Shaping a nanobody to a Vibrio beta-helix protein

How does a binder hold a site built largely from loops, where greasy side chains lie among charged groups and exposed backbone? It must cover the nonpolar patches while giving partners to the polar groups it takes out of water. The target here is a conserved Vibrio protein with a double-stranded beta-helix domain, and the binder is a 115-residue nanobody. All structures are computer models, and every binding outcome is a prediction drawn from them.

Target sequence: MKKMITPCITSLIISSGVYAASSKDLVKSTQSWNGTELPSINLQHPQVTIKEITIAPGERLPVHLHPVINAGILLEGKLRVYSEDRQKVLQLEAGTEHNNLIEMVNQYHYGVNNGSQPAKIVVFYISEKDGTVTKLKH

Starting nanobody: QVQLQESGGGLVQAGGSLRLSCAVSGILLRNFAIYWYRQAPGKQRELVAIIYTNGIISYADSAKGRFTISRDNTKNTVYLQMDNLKPEDTAVYYCNAGFIDLDYWGQGTQVTVSS

Numbering runs sequentially along each chain, with no antibody scheme. At the start, the binder's CDR2 lies against target residues Ala56 to Arg60, and Phe32 of CDR1 touches target Leu136. CDR3 reaches target Leu61, Pro62 and His64, the strand residues Lys51, Ile53 and Tyr125, and the loop from Val133 to Leu136.

All substitutions are in the binder. Each variant is made from, and compared with, the best design so far, called the working design.

Would we regret ordering A33P + D101Y? Result: Probably, as predicted binding is far worse. The model finds no reliable pose. Binder Ala33 only grazes target Glu59, but Asp101 hydrogen-bonds to the backbone of target Val133 and Thr134 and to the Thr134 side chain. A bulky tyrosine is unlikely to reproduce that arrangement, and proline may also distort CDR1.

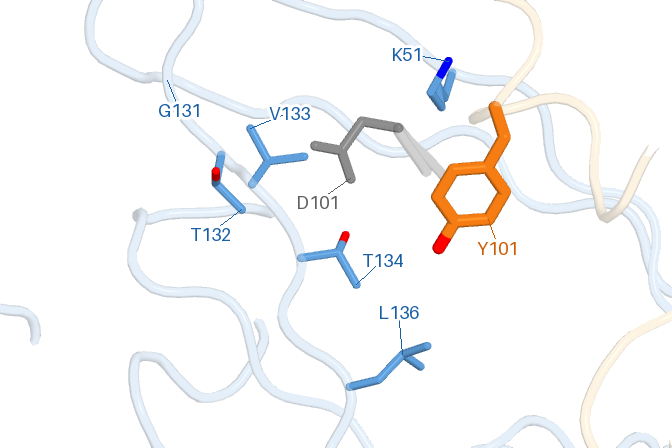
D101Y overlaid on the earlier pose near target Val133 and Thr134, with the old side chain gray, the new one orange and target residues blue. Dashes in these pictures mark polar contacts in a single prediction; the discussion ignores those that don't recur across predictions.

Is binding better after N31F + D101H, or not? Result: Not; it is predicted to be much worse. Binder Asn31 lightly touches target Pro62 beforehand, and the variant cannot be placed with confidence. Histidine can form hydrogen bonds, but it lacks the shape and negative charge of Asp101. The larger residue at 31 may contribute too.

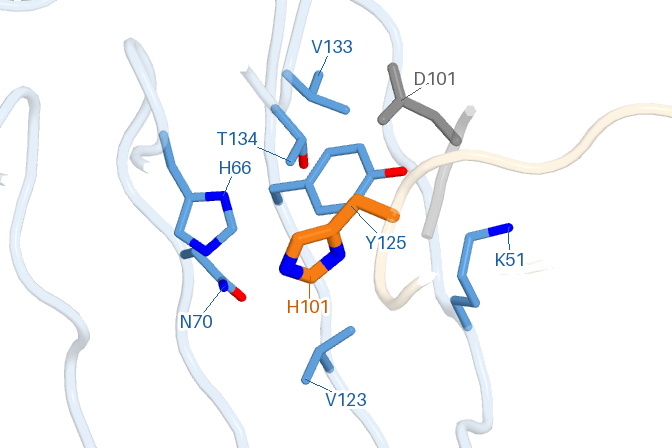
D101H with target Lys51, Tyr125, Val133 and Thr134.

Does F32Y + I56V help, hurt or make no difference? Result: It helps, according to the prediction. Binder Tyr32 rests on target Leu136 just as phenylalanine does, and the shorter Val56 contacts target Ala56 in place of Pro57. The backbone of binder Thr53 gains a hydrogen bond to target Glu59, and binder Ile100 reaches target His64, while binder Asn54 leaves target Gly58. This suggests a small reseating of the loops, which either substitution could cause. Both enter the working design.

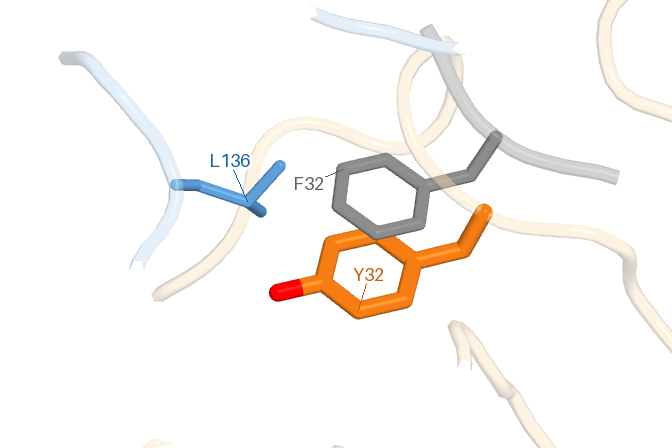
F32Y beside target Leu136.

What is the verdict on Y32K + D101G? Result: Unfavourable, with far weaker predicted binding. No trustworthy pose emerges. Lysine replaces the ring on target Leu136 with a flexible, charged chain. Glycine removes the carboxylate facing target Val133 and Thr134, and may loosen CDR3.

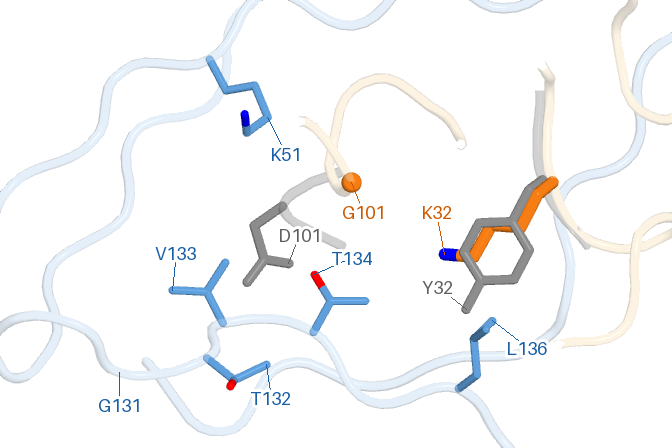
Y32K + D101G overlaid on the earlier pose, with target Val133, Thr134 and Leu136.

Is the effect of N31S + Y52E on affinity positive, negative or null? Result: Strongly negative in the model. In the working design, binder Asn31 sits against target Pro62, and binder Tyr52 covers target Ala56 and Glu59. The variant's placement is uncertain. Glutamate at 52 would remove the ring and bring like charges together, while serine at 31 offers less surface.

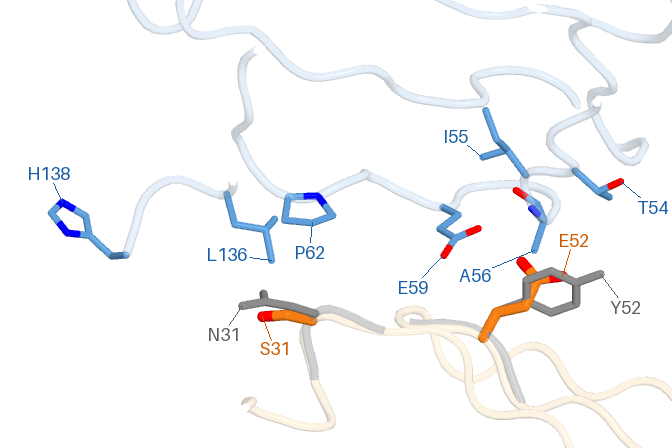
N31S + Y52E overlaid on the earlier pose, with target Ala56, Glu59 and Pro62.

Does Y52F + D101F make this a better binder? Result: No, it is predicted to be a far worse one. The model settles on no clear complex. Phe52 keeps a ring for target Ala56 and Glu59 and loses only the hydroxyl. Phe101 gives up all side-chain hydrogen bonding to target Val133 and Thr134, which is the more drastic change chemically, though the pair cannot be separated.

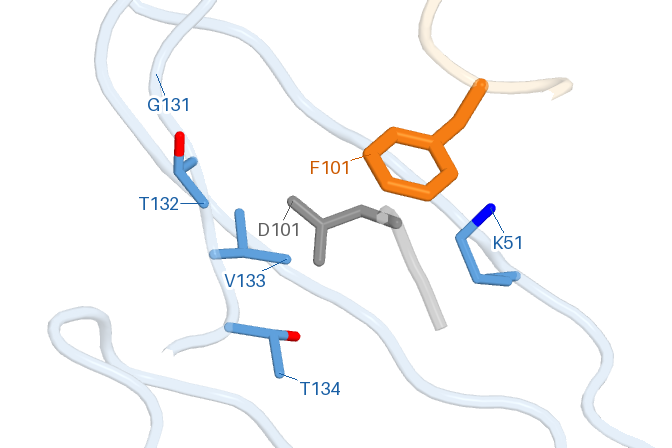
D101F overlaid on the earlier pose, with target Thr132, Val133 and Thr134.

Is F99W + L102I an order we would regret? Result: Probably; computed binding falls sharply. Binder Phe99 fits among target Leu61, Pro62, His64, Thr134 and Leu136, and binder Leu102 shares Thr134 and Leu136. Both replacements are hydrophobic, yet no dependable pose results. Shape may be the reason, since tryptophan is larger and isoleucine branches closer to the backbone.

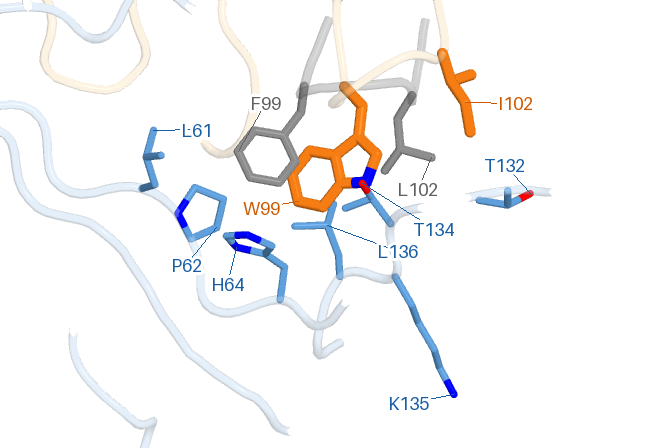
F99W + L102I overlaid on the earlier pose, with target Leu61, Pro62, His64, Thr134 and Leu136.

After Y52R + D101V, is binding better or not? Result: Not; the prediction is much worse. Arginine at 52 could in principle pair with target Glu59, but it gives up the ring lying on that residue and on target Ala56. Valine at 101 is close to aspartate in size, but its side chain cannot hydrogen-bond to the target backbone. The model offers no convincing placement.

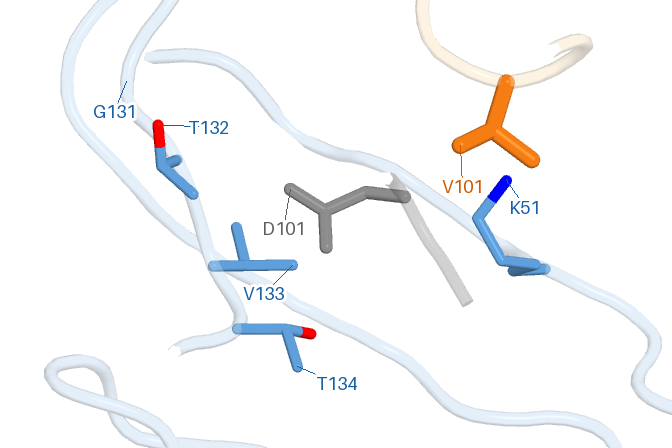
D101V overlaid on the earlier pose, with target Lys51, Val133 and Thr134.

How does D101L + L102Y rate: helpful, harmful or neutral? Result: Very harmful to predicted binding. Again the pose is unresolved. Leucine at 101 roughly mimics aspartate's shape without its polarity, so the backbone of target Val133 and Thr134 would lose its partner. Tyrosine at 102 may also crowd target Thr134 and Leu136.

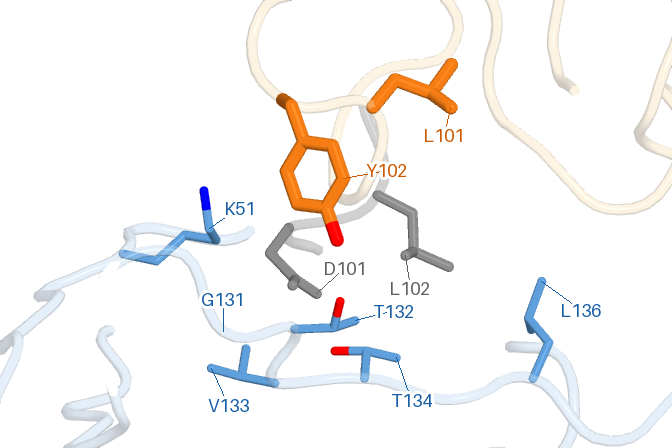
D101L + L102Y overlaid on the earlier pose, with target Val133, Thr134 and Leu136.

What verdict does I57T + S58T receive? Result: Favourable; predicted binding improves. Neither CDR2 position makes lasting contact with the target, before or after. Nearby, binder Thr53 gains packing against target Glu59. Threonine suits beta strands and might steady this region, but the contacts do not establish a cause. Both substitutions are carried forward.

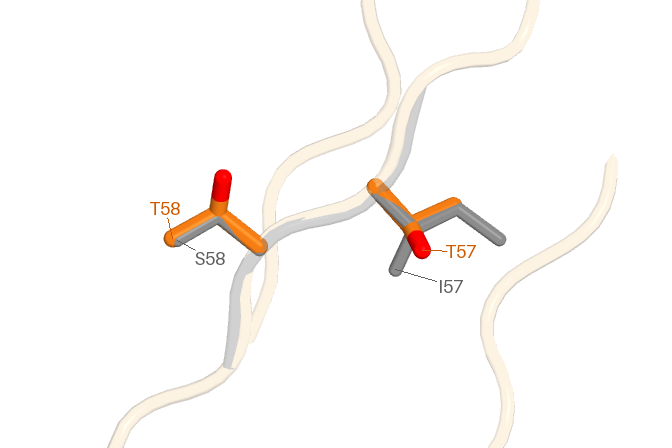
I57T + S58T, with no target residue near enough to be drawn.

Is the effect of Y52F + T53D positive, negative or null? Result: Negative, with a large drop in expected affinity. Binder Tyr52 now spans target Thr54, Ala56 and Glu59, while binder Thr53 hydrogen-bonds to that glutamate through both backbone and side chain. Aspartate at 53 would swap a hydroxyl donor for a repelling charge. The variant has no reliable pose, and the lost Tyr52 hydroxyl may also matter.

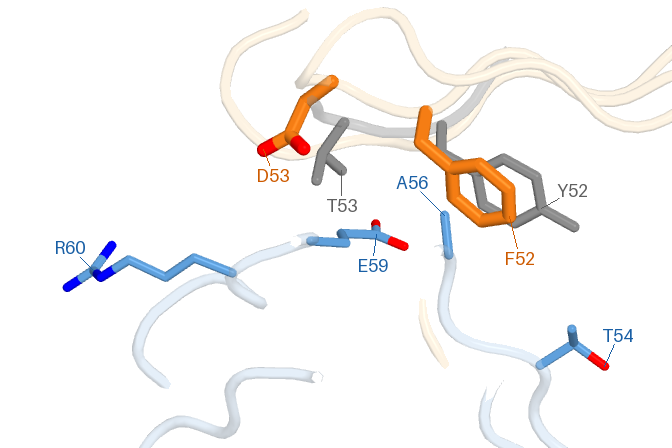
Y52F + T53D with target Thr54, Ala56, Glu59 and Arg60.

Do we get a better binder from L28A + Y52R? Result: No, a much worse one in the model. The complex is poorly defined. Binder Leu28 only brushes target His138, so losing the broad packing of binder Tyr52 is the likelier cause. An opposite charge near target Glu59 does not appear to compensate.

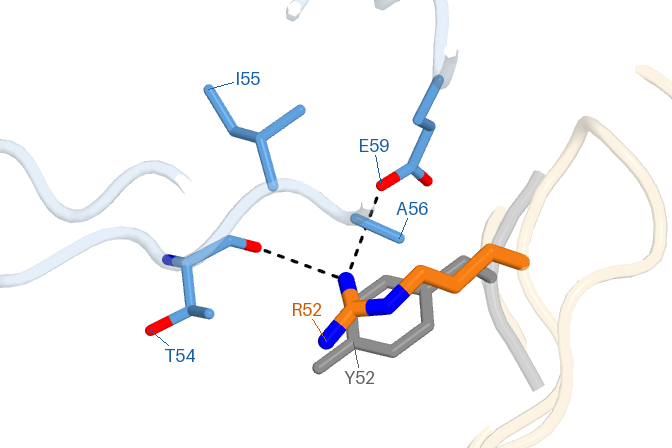
Y52R with target Thr54, Ile55, Ala56 and Glu59.

Would ordering N31D + Y32F be cause for regret? Result: Probably, since predicted binding is far weaker. Binder Asn31 now touches target Pro62 and Leu136. Asp31 keeps Pro62, loses Leu136 and gains a hydrogen bond to target His138, while Phe32 still rests on Leu136. These contacts hardly explain so large a fall, but they show that an added hydrogen bond need not mean a better design.

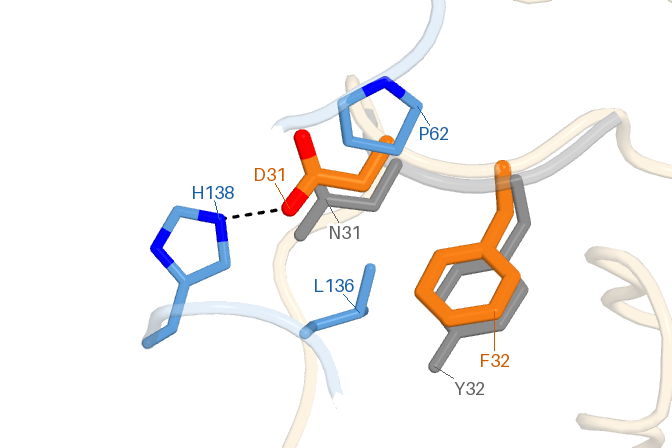
N31D + Y32F with target Pro62, Leu136 and His138.

Is binding better with T53V + N54I, or not? Result: Not; it is computed to be far worse. Valine has threonine's shape but no hydroxyl for target Glu59. Isoleucine removes the amide with which binder Asn54 hydrogen-bonds to the backbone of target Pro57. The model cannot place the variant securely, consistent with this loop needing polar partners.

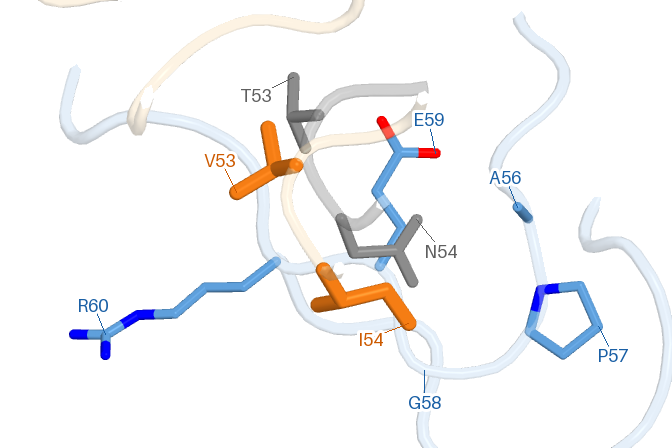
T53V + N54I with target Pro57, Gly58 and Glu59.

Rate F99T + L102M: does it help, hurt or change nothing? Result: It hurts predicted binding badly. No pose is well supported. Threonine is probably too small to span target Leu61, Pro62, His64, Thr134 and Leu136 as binder Phe99 does. Methionine keeps position 102 hydrophobic but is more flexible than leucine.

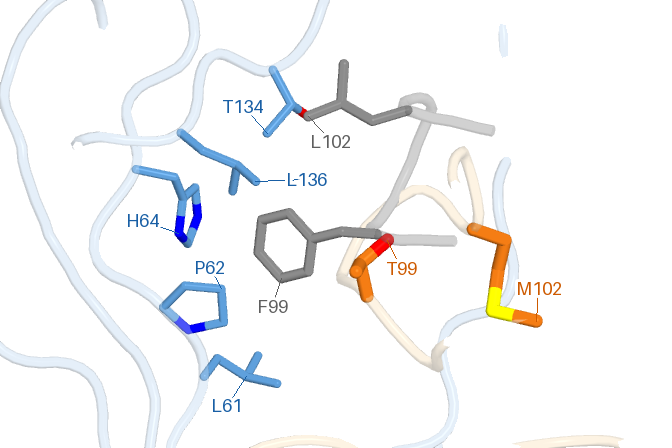
F99T + L102M with target Leu61, Pro62, His64, Thr134 and Leu136.

What is the verdict on L28S + D103S? Result: Favourable, with stronger predicted binding. Binder position 28 gives up its faint contact with target His138, and position 103 has no steady contact in either form. The interface does not explain the gain, although removing an exposed leucine or a charge beside the binding residues of CDR3 could act indirectly. Both serines join the working design.

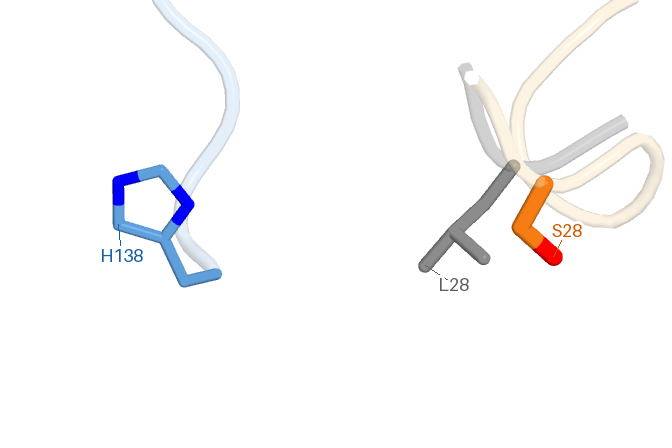
L28S near target His138.

Does N31I + Y32F have a positive, negative or null effect on affinity? Result: A strongly negative one is predicted. Binder Ile31 still meets target Pro62 and Leu136, and Phe32 still meets Leu136, so the contacts give no clear reason. This variant shares Y32F with N31D + Y32F, which points toward the tyrosine hydroxyl, but both also remove Asn31.

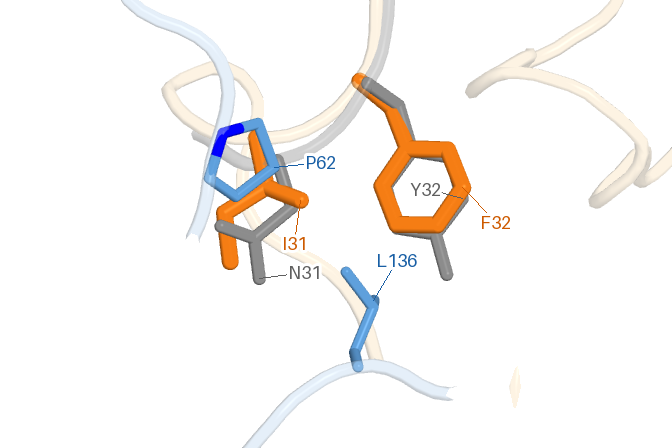
N31I + Y32F with target Pro62 and Leu136.

Does N31L + F99I improve the binder? Result: No, predicted binding is worse. Binder Leu31 only skims target Pro62, Leu136 and His138. Ile99 keeps target Leu61, Pro62 and Leu136 but loses His64 and Thr134. Binder Ile100 takes up those contacts and leaves target Lys51 and Ile53, while binder Asp101 meets target Tyr125 and loses its hydrogen bond to the Val133 backbone. CDR3 seems to shift toward the space vacated by the ring, at the cost of its other holds.

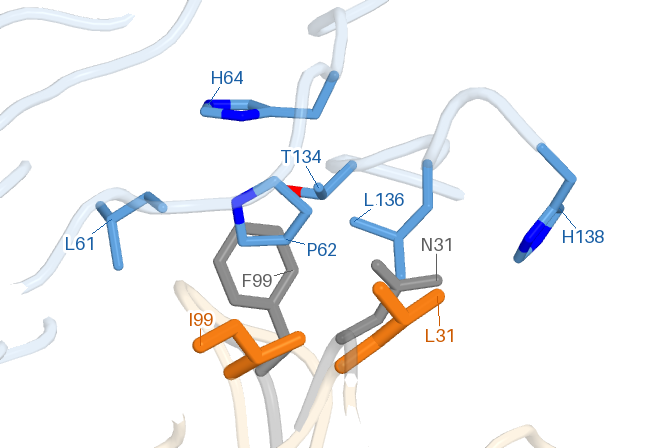
N31L + F99I with target Leu61, Pro62, His64, Thr134, Leu136 and His138.

The best design overall carries L28S + F32Y + I56V + I57T + S58T + D103S. It has a confidently modelled interface and is predicted to bind far better than the starting nanobody.

Final nanobody: QVQLQESGGGLVQAGGSLRLSCAVSGISLRNYAIYWYRQAPGKQRELVAIIYTNGVTTYADSAKGRFTISRDNTKNTVYLQMDNLKPEDTAVYYCNAGFIDLSYWGQGTQVTVSS

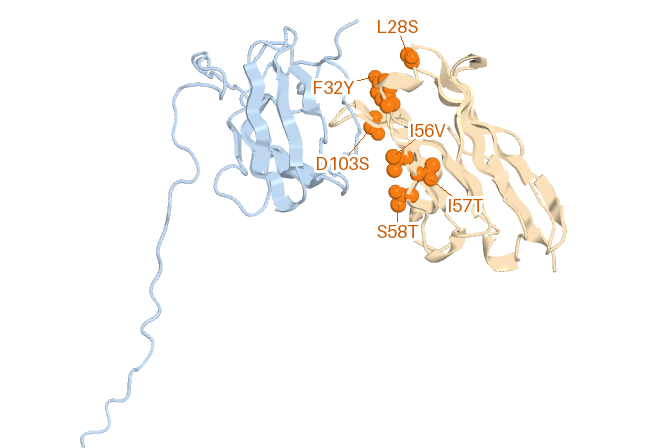
The final complex, with the target pale blue, the binder pale orange and side chains that differ from the start as orange spheres.

What does this target want from a binder? Because substitutions come in pairs, each preference is an inference. In CDR3, the predictions favor a phenylalanine-sized ring at 99 among target Leu61, Pro62, His64, Thr134 and Leu136, with Leu102 alongside. They favor a compact carboxylate at 101 for target Val133 and Thr134, as every variant replacing it fares far worse. Binder Ile100 supplies packing on target Lys51, Ile53 and Tyr125, though no alternative is tested.

In CDR2, the predictions favor Tyr52 across target Thr54, Ala56 and Glu59, a hydroxyl at 53 for Glu59, an amide at 54 for the target Pro57 backbone, and valine at 56 against target Ala56. In CDR1, they favor Asn31 and Tyr32 over target Pro62 and Leu136.

The changes to avoid are acidic side chains beside target Glu59, nonpolar replacements for hydrogen-bonding residues, and a larger or smaller residue at binder position 99. The predicted gains come from conservative changes at the rim and from positions with little or no target contact, with the central residues left in place.